A histidine on a loop, with a lysine and an arginine close by, marks this site on bacterial aspartate 1-decarboxylase, the target of a 66-residue helical minibinder.

Target sequence: MLRTLLKAKLRGGRLTGTELHYEGSIAIDRRLMEAADILAGEQVHVLNLSNGSRLITYAIPAPAASGALALRGAAARLGQTGDEVILLTYAQVDDLEARSFRSRVVHLGKHNRLAGKTPKRKA

Starting binder: RAFAERAFEELDRLERDGTLEEFEAAAEEFFEELEELEEELGEEAFDRLYGAEFERARAYWLRRFR

The two are predicted to dock like this:
């Protein structure tokens, strides 16, 4: 039996931009993607704490050190620069492995910088 | 400020005449320099002195690509 478990969470982030020109995605500073183990094209849920919306999109990498968290395409209608967001990814894990599976939580500070320089882990 | 102007001039040149890989590398170098300045100056001083350039750089990249 497969279970859908939280794989990664990026919290404390704020949107840095929107661009309606493209199909829906979220551009994420690639250093943040590496810290959260998020691959280009991976499905991402975006919870917007400022407006209460939840959307499902996919990740694309933005330049390292940019602090970018930017909604693109139709998703850009669901947020604006400065909105506080949480990003979530999920994994399908078999039942035996699921019991020891641990999610990764990454905390962001000002300008979406990695807090403490080492990603935190949390089950 | 002069280093930021040179960085934007390089990005403009690479947008016209460079490869995507060259443009991306230059953008990352600029963001890394800005990150170093933020660490040196602290958040408040960095925002006052380079906040507009930081925002401009992110907007530039976002409009350039997908």

All structures and binding effects here are computed predictions, not measurements. Each trial makes replacements in the baseline, the best binder so far, and they are discarded unless the variant becomes the new baseline.

## Trial 1

Problem: Binder E28 forms a salt bridge with target R30 and a hydrogen bond to the A64 backbone, while binder L62 rests on target G17, T18, E19, A70 and R72. True or false: E28->H + L62->V and the baseline are predicted to bind about equally?

Solution: False; predicted binding is far worse, with no reliable pose. Histidine lacks glutamate's negative charge and valine lacks leucine's reach, so either could be responsible.

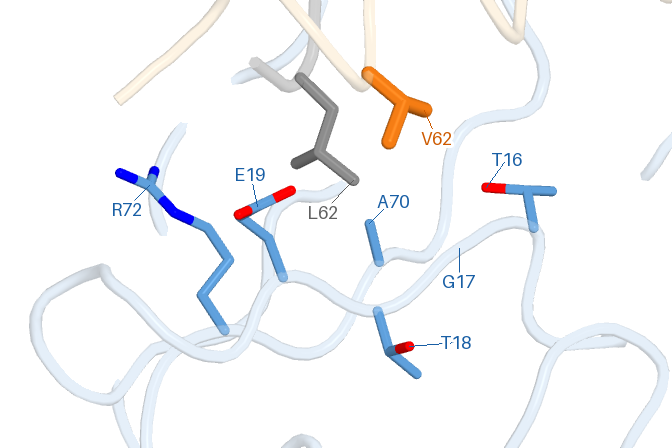
L62->V near target G17, T18, E19 and R72, with the old side chain gray, the new one orange and target residues blue. Here and below, any dashes link polar atoms that lie close in one sampled model; a bond that most other predictions lack is treated as absent in the text.

## Trial 2

Problem: Binder F31 covers target P63, A65 and S66, and binder R66 leans on target Y22. Is F31->L + R66->L expected to bind more or less avidly than the baseline?

Solution: Far less avidly, in the prediction. No convincing arrangement emerges. Leucine may cover the target loop less well than a flat ring, although the two replacements cannot be separated.

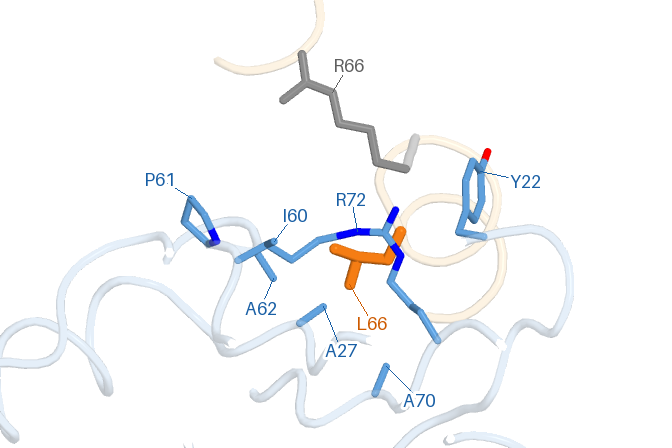
R66->L, overlaid on the baseline's pose, near target Y22, P61 and R72.

## Trial 3

Problem: Binder W61 lies against target A27, P61, A62 and P63, and binder L62 against the patch around target T18. What does W61->A + L62->M do to the complex's predicted strength?

Solution: It weakens the modelled complex. Binder A61 only grazes target P63, while binder M62 meets target A62 and A68 and makes a backbone hydrogen bond with R72. New packing by binder R58 and F65 apparently cannot make up for the missing ring and altered leucine patch.

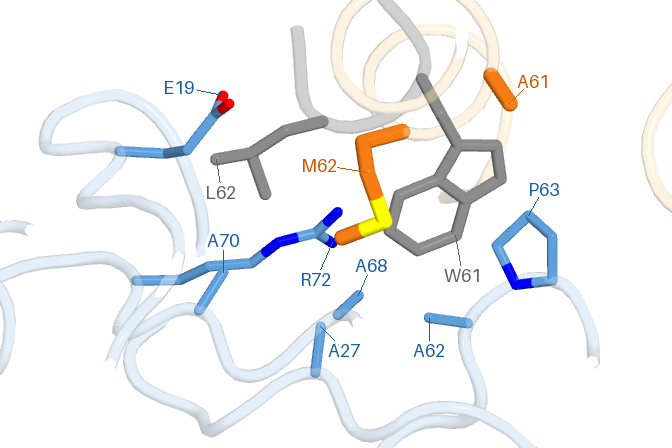
W61->A + L62->M among target A27, A62, P63, A68 and R72.

## Trial 4

Problem: Binder E35 pairs with target R31 and touches A65 and R113; binder F54 sits against target S66 and H111. With E35->S + F54->K, would the binder be expected to hold more firmly?

Solution: No, its predicted hold is far weaker, and its placement is uncertain. Removing an acid and adding a lysine plausibly suits this positively charged surface poorly.

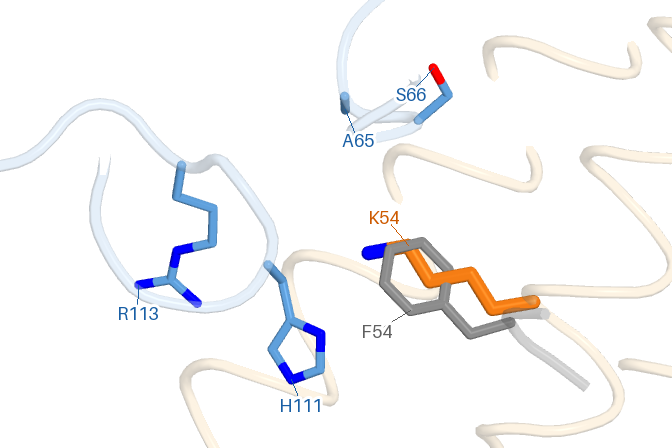
F54->K beside target S66, H111 and R113.

## Trial 5

Problem: Binder E28 engages target R30, P63 and A64, and binder E43 touches target K110. Is E28->A + E43->I likely to harm binding?

Solution: Yes, the predicted harm is large. The binder finds no dependable position, perhaps because both replacements remove negative charges facing basic target residues.

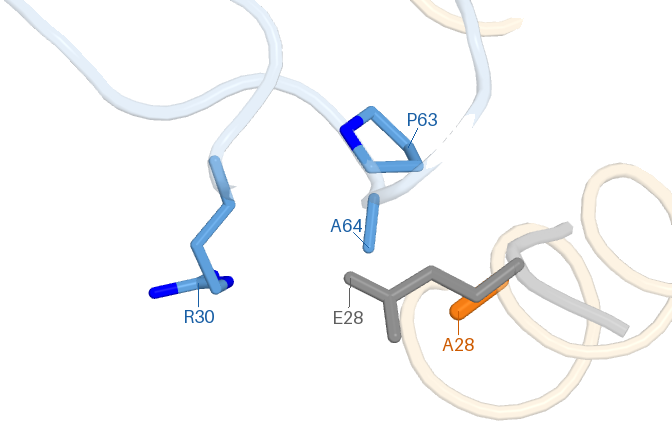
E28->A beside target R30, P63 and A64.

## Trial 6

Problem: Binder E32 forms a salt bridge with target R31, while binder R64 just brushes target Y22. True or false: E32->D + R64->E leaves predicted binding about equal?

Solution: False; the variant is predicted to bind far worse. Binder D32 pairs with target K120 instead, and binder E64 has no lasting contact. The shorter acid may fail to reach target R31, though the accompanying charge reversal could also matter.

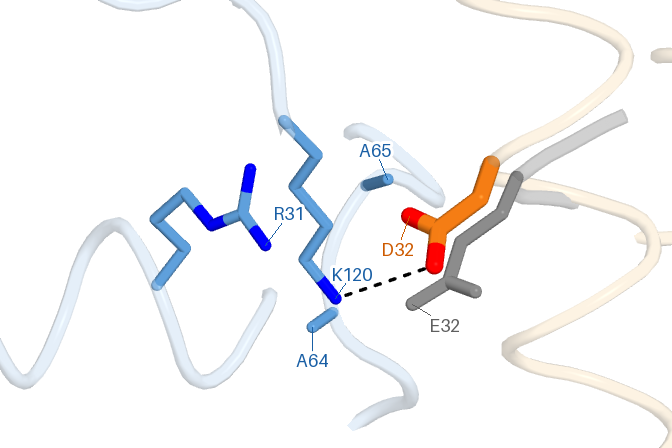
E32->D with target R31 and K120.

## Trial 7

Problem: Binder E39 scarcely meets target K117, and binder W61 spans target A27 and P61 through P63. Should we expect E39->Q + W61->Y to bind more or less avidly?

Solution: Much less avidly, as modelled. Binder Q39 touches target P119, binder Y61 keeps only target A62 and P63, and binder L62 loses target T18. Tyrosine's smaller ring probably covers too little of this nonpolar patch.

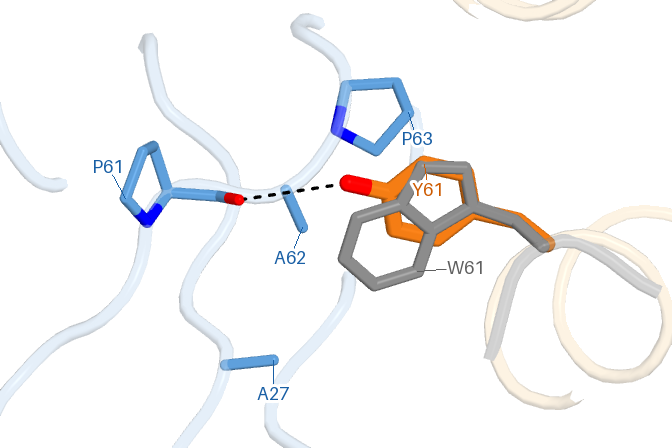
W61->Y against target A27, P61, A62 and P63.

## Trial 8

Problem: On the binder's second helix, E28 and E35 pair with target R30 and R31 respectively. Would E28->D + E35->Y give a firmer predicted hold?

Solution: No, a far looser one is predicted, without a trustworthy pose. Shortening one acid and exchanging the other for a bulky neutral ring may disrupt the pairing with these arginines.

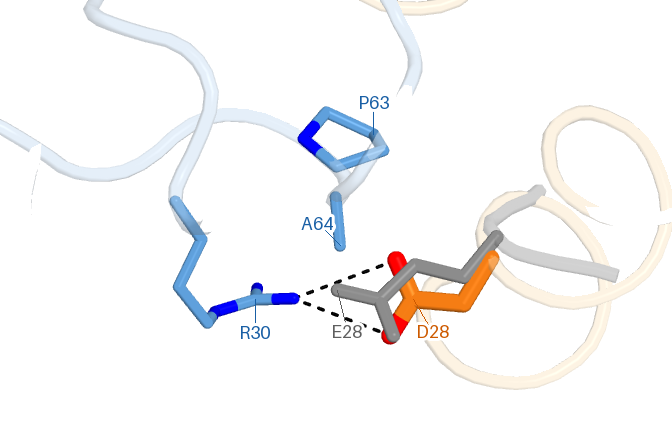
E28->D near target R30, P63 and A64.

## Trial 9

Problem: Binder E24 grazes target P63, and binder R63 makes a backbone hydrogen bond with target Y22. Is E24->A + R63->K likely to be harmful?

Solution: Yes, predicted binding is worse. Binder K63 keeps the hydrogen bond, binder A24 has no stable contact, and binder L62 loses target T18. A small shift in seating is possible, but the contacts offer no clear explanation.

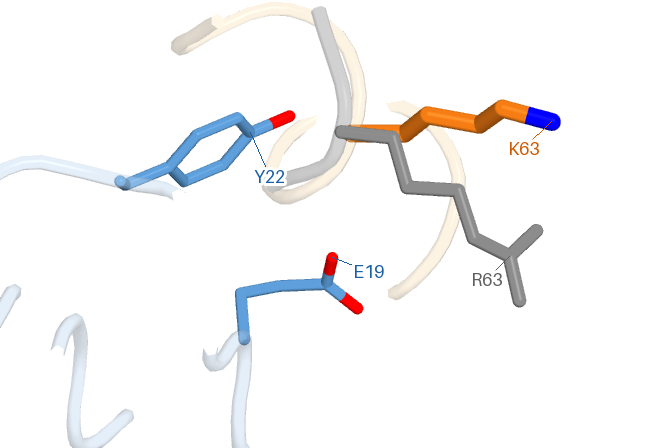
R63->K near target E19 and Y22.

## Trial 10

Problem: Binder F31 lies on target P63, A65 and S66, and binder F46 on target H111. True or false: F31->Y + F46->M about matches the baseline in predicted binding?

Solution: False; computed binding is far worse, and no pose is secure. Tyrosine's hydroxyl might crowd the target loop, or flexible methionine might support the histidine less well than a ring.

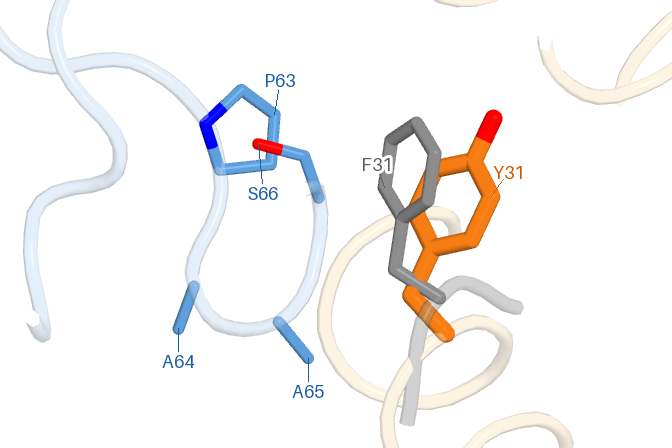
F31->Y, overlaid on the baseline's pose, beside target P63, A65 and S66.

## Trial 11

Problem: Binder F46 contacts target H111, and binder W61 covers the target's alanine and proline patch. Is F46->L + W61->H predicted to bind more or less avidly?

Solution: Far less avidly, by the prediction, with no settled placement. Both side chains shrink and histidine adds polarity, so lost nonpolar packing is a reasonable guess.

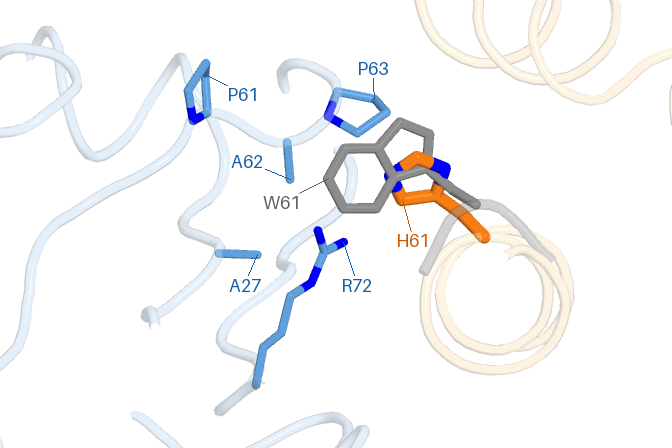
W61->H near target A27, P61, A62 and P63.

## Trial 12

Problem: Binder E36 has no steady target contact, while F65, in the binder's tail, makes a backbone hydrogen bond with target Y22. What does E36->R + F65->A do to the complex's predicted strength?

Solution: It strengthens the modelled complex, and this variant becomes the baseline. Binder R36 has no steady contact either, binder A65 only brushes target Y22 and R72, and binder R66 stops resting on target Y22. These contacts do not explain the gain; alanine's preference for helices or a changed charge balance might.

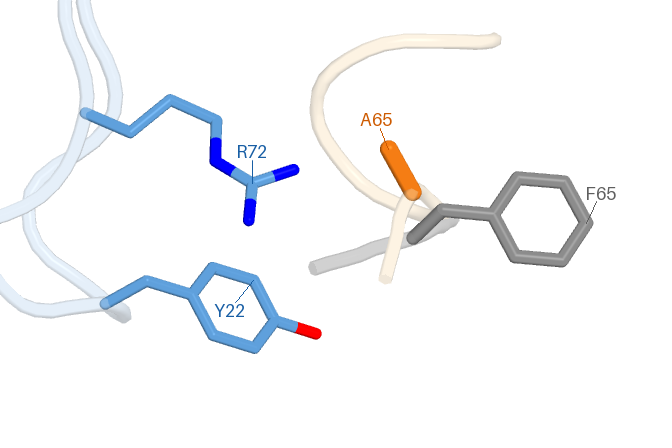
F65->A near target Y22 and R72.

## Trial 13

Problem: Binder E39 has no lasting contact, while binder R58 touches target T16 and hydrogen-bonds to the S66 backbone. With E39->L + R58->L, would the modelled binder hold more firmly?

Solution: No, the predicted hold is about the same, so the baseline stays. Binder L39 remains unengaged, and binder L58 nestles against target T16, S66 and A68. That packing may offset the lost hydrogen bond.

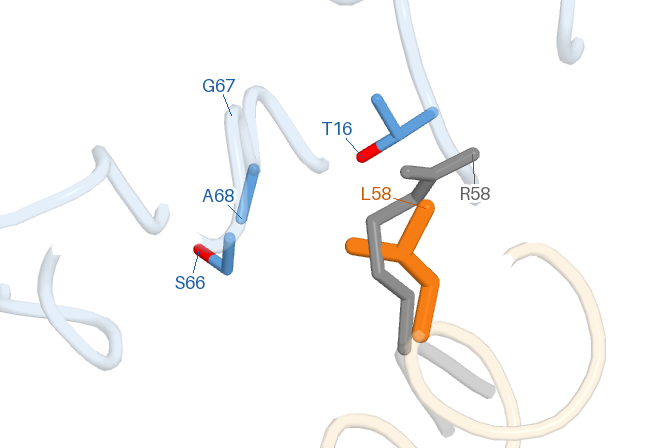
R58->L beside target T16, S66 and A68.

## Trial 14

Problem: Neither A2, near the binder's start, nor L20, in its second helix, steadily touches the target. Is A2->S + L20->F likely to harm binding?

Solution: No, it is predicted to help, and both replacements join the baseline. Neither new residue makes a steady contact, so the interface gives no explanation. An effect on the binder's own fold is possible.

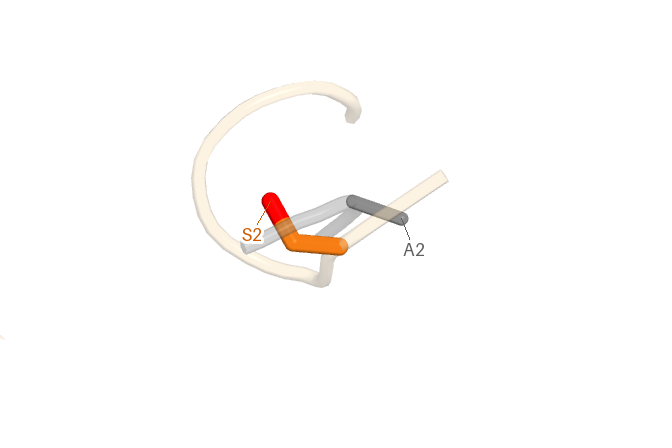
A2->S, with no target residue near enough to draw.

## Trial 15

Problem: Binder R58 contacts target T16 and the S66 backbone, and binder R66 now skims target R72. True or false: R58->I + R66->K is predicted to bind about as well as the baseline?

Solution: False; predicted binding is worse. Binder I58 keeps only target T16, and binder K66 lightly touches target Y22 and R72. Unlike leucine, isoleucine loses contact with target S66, which may contribute.

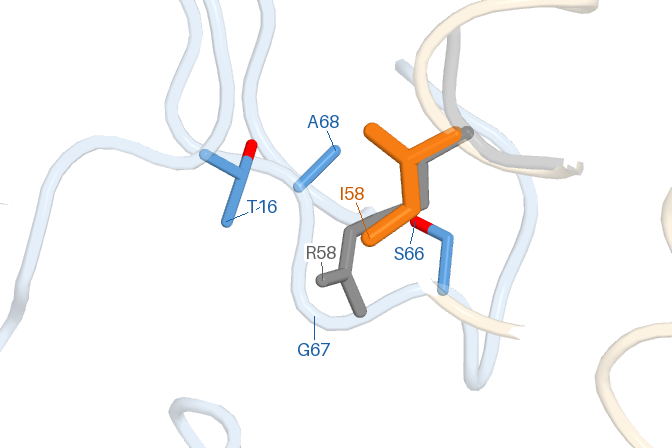
R58->I beside target T16, S66 and A68.

## Trial 16

Problem: Binder D47 forms a salt bridge with target K110 and a hydrogen bond with H111; binder R58 bonds to the target S66 backbone. Is D47->Q + R58->Q expected to bind more or less avidly?

Solution: About equally, as computed, so the baseline stands. The glutamines preserve the hydrogen bonds and the contact with target T16, suggesting that the salt bridge to target K110 is dispensable here.

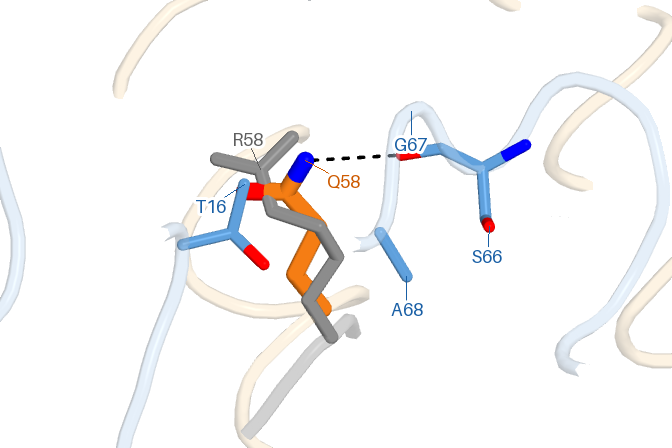
R58->Q near target T16 and S66.

## Trial 17

Problem: Binder E28 engages target R30 and A64, and binder D47 engages target K110 and H111. How does E28->I + D47->K affect the complex's predicted strength?

Solution: It greatly weakens the modelled complex, leaving no credible pose. Isoleucine cannot reproduce glutamate's polar bonds, and the new lysine may be repelled by target K110.

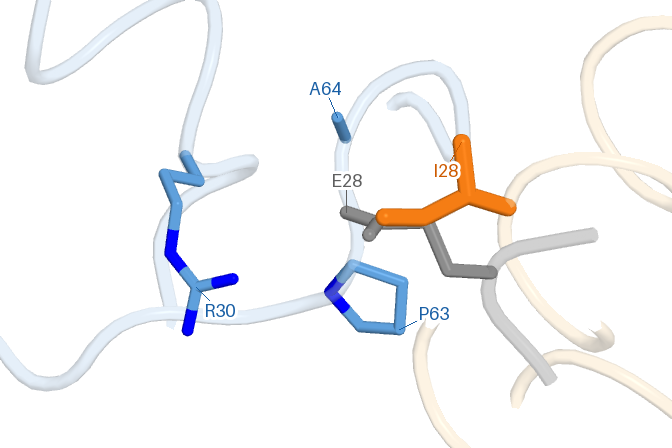
E28->I beside target R30, P63 and A64.

## Trial 18

Problem: Binder E38 hydrogen-bonds to target H111 and pairs with R113, while binder E43 touches target K110. Would E38->R + E43->Q be expected to tighten the hold?

Solution: No, the predicted hold is far weaker. Binder R38 sits against the like charge of target R113, and binder Q43 contacts target H111 and R113. Binder W61 gains target P61, but the bridge from binder E32 to target R31 disappears, along with some nearby packing. Repulsion may be shifting the second helix.

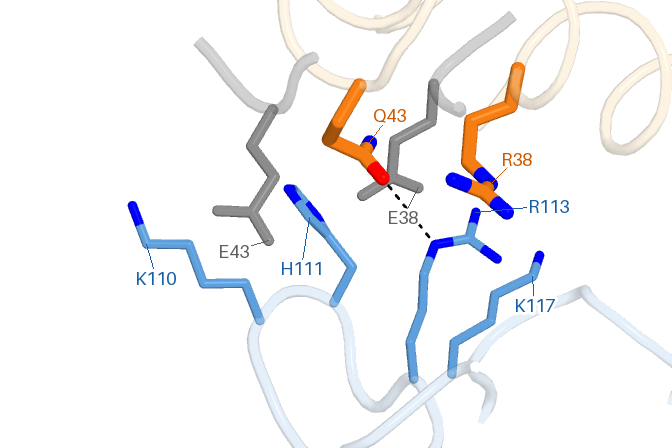
E38->R + E43->Q among target K110, H111, R113 and K117.

## What the target wants

The best design carries A2->S + L20->F + E36->R + F65->A and is predicted to bind far better than the start, with a confidently modelled interface.

Final binder: RSFAERAFEELDRLERDGTFEEFEAAAEEFFEELERLEEELGEEAFDRLYGAEFERARAYWLRRAR

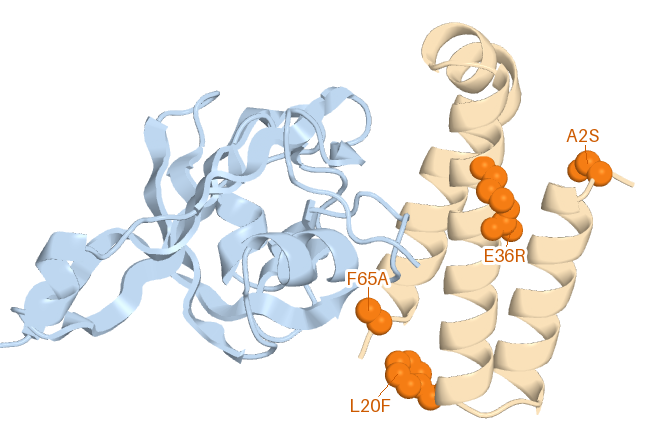
The whole final complex, with the target pale blue, the binder pale orange and side chains that differ from the start as orange spheres.

The predictions favor glutamates along the binder's second helix: E28 facing target R30, E32 and E35 facing target R31, and E38 facing target H111 and R113. They also favor large nonpolar side chains: binder F31 on the target loop from P63 to S66, binder F46 and F54 on target H111, binder W61 over target A27, A62 and P63, and binder L62 around target T18. Because replacements come in pairs, each position's importance is an inference.

There is some freedom at binder position 47, which accepts glutamine, and at 58, which accepts leucine or glutamine, both still reaching target S66. The predicted gains come from the binder's tail and positions without steady target contact, with the central contacts largely intact. The predictions disfavor shortening or neutralizing the interface glutamates, shrinking the interface rings or making them more polar, and placing positive charges opposite target K110 and R113.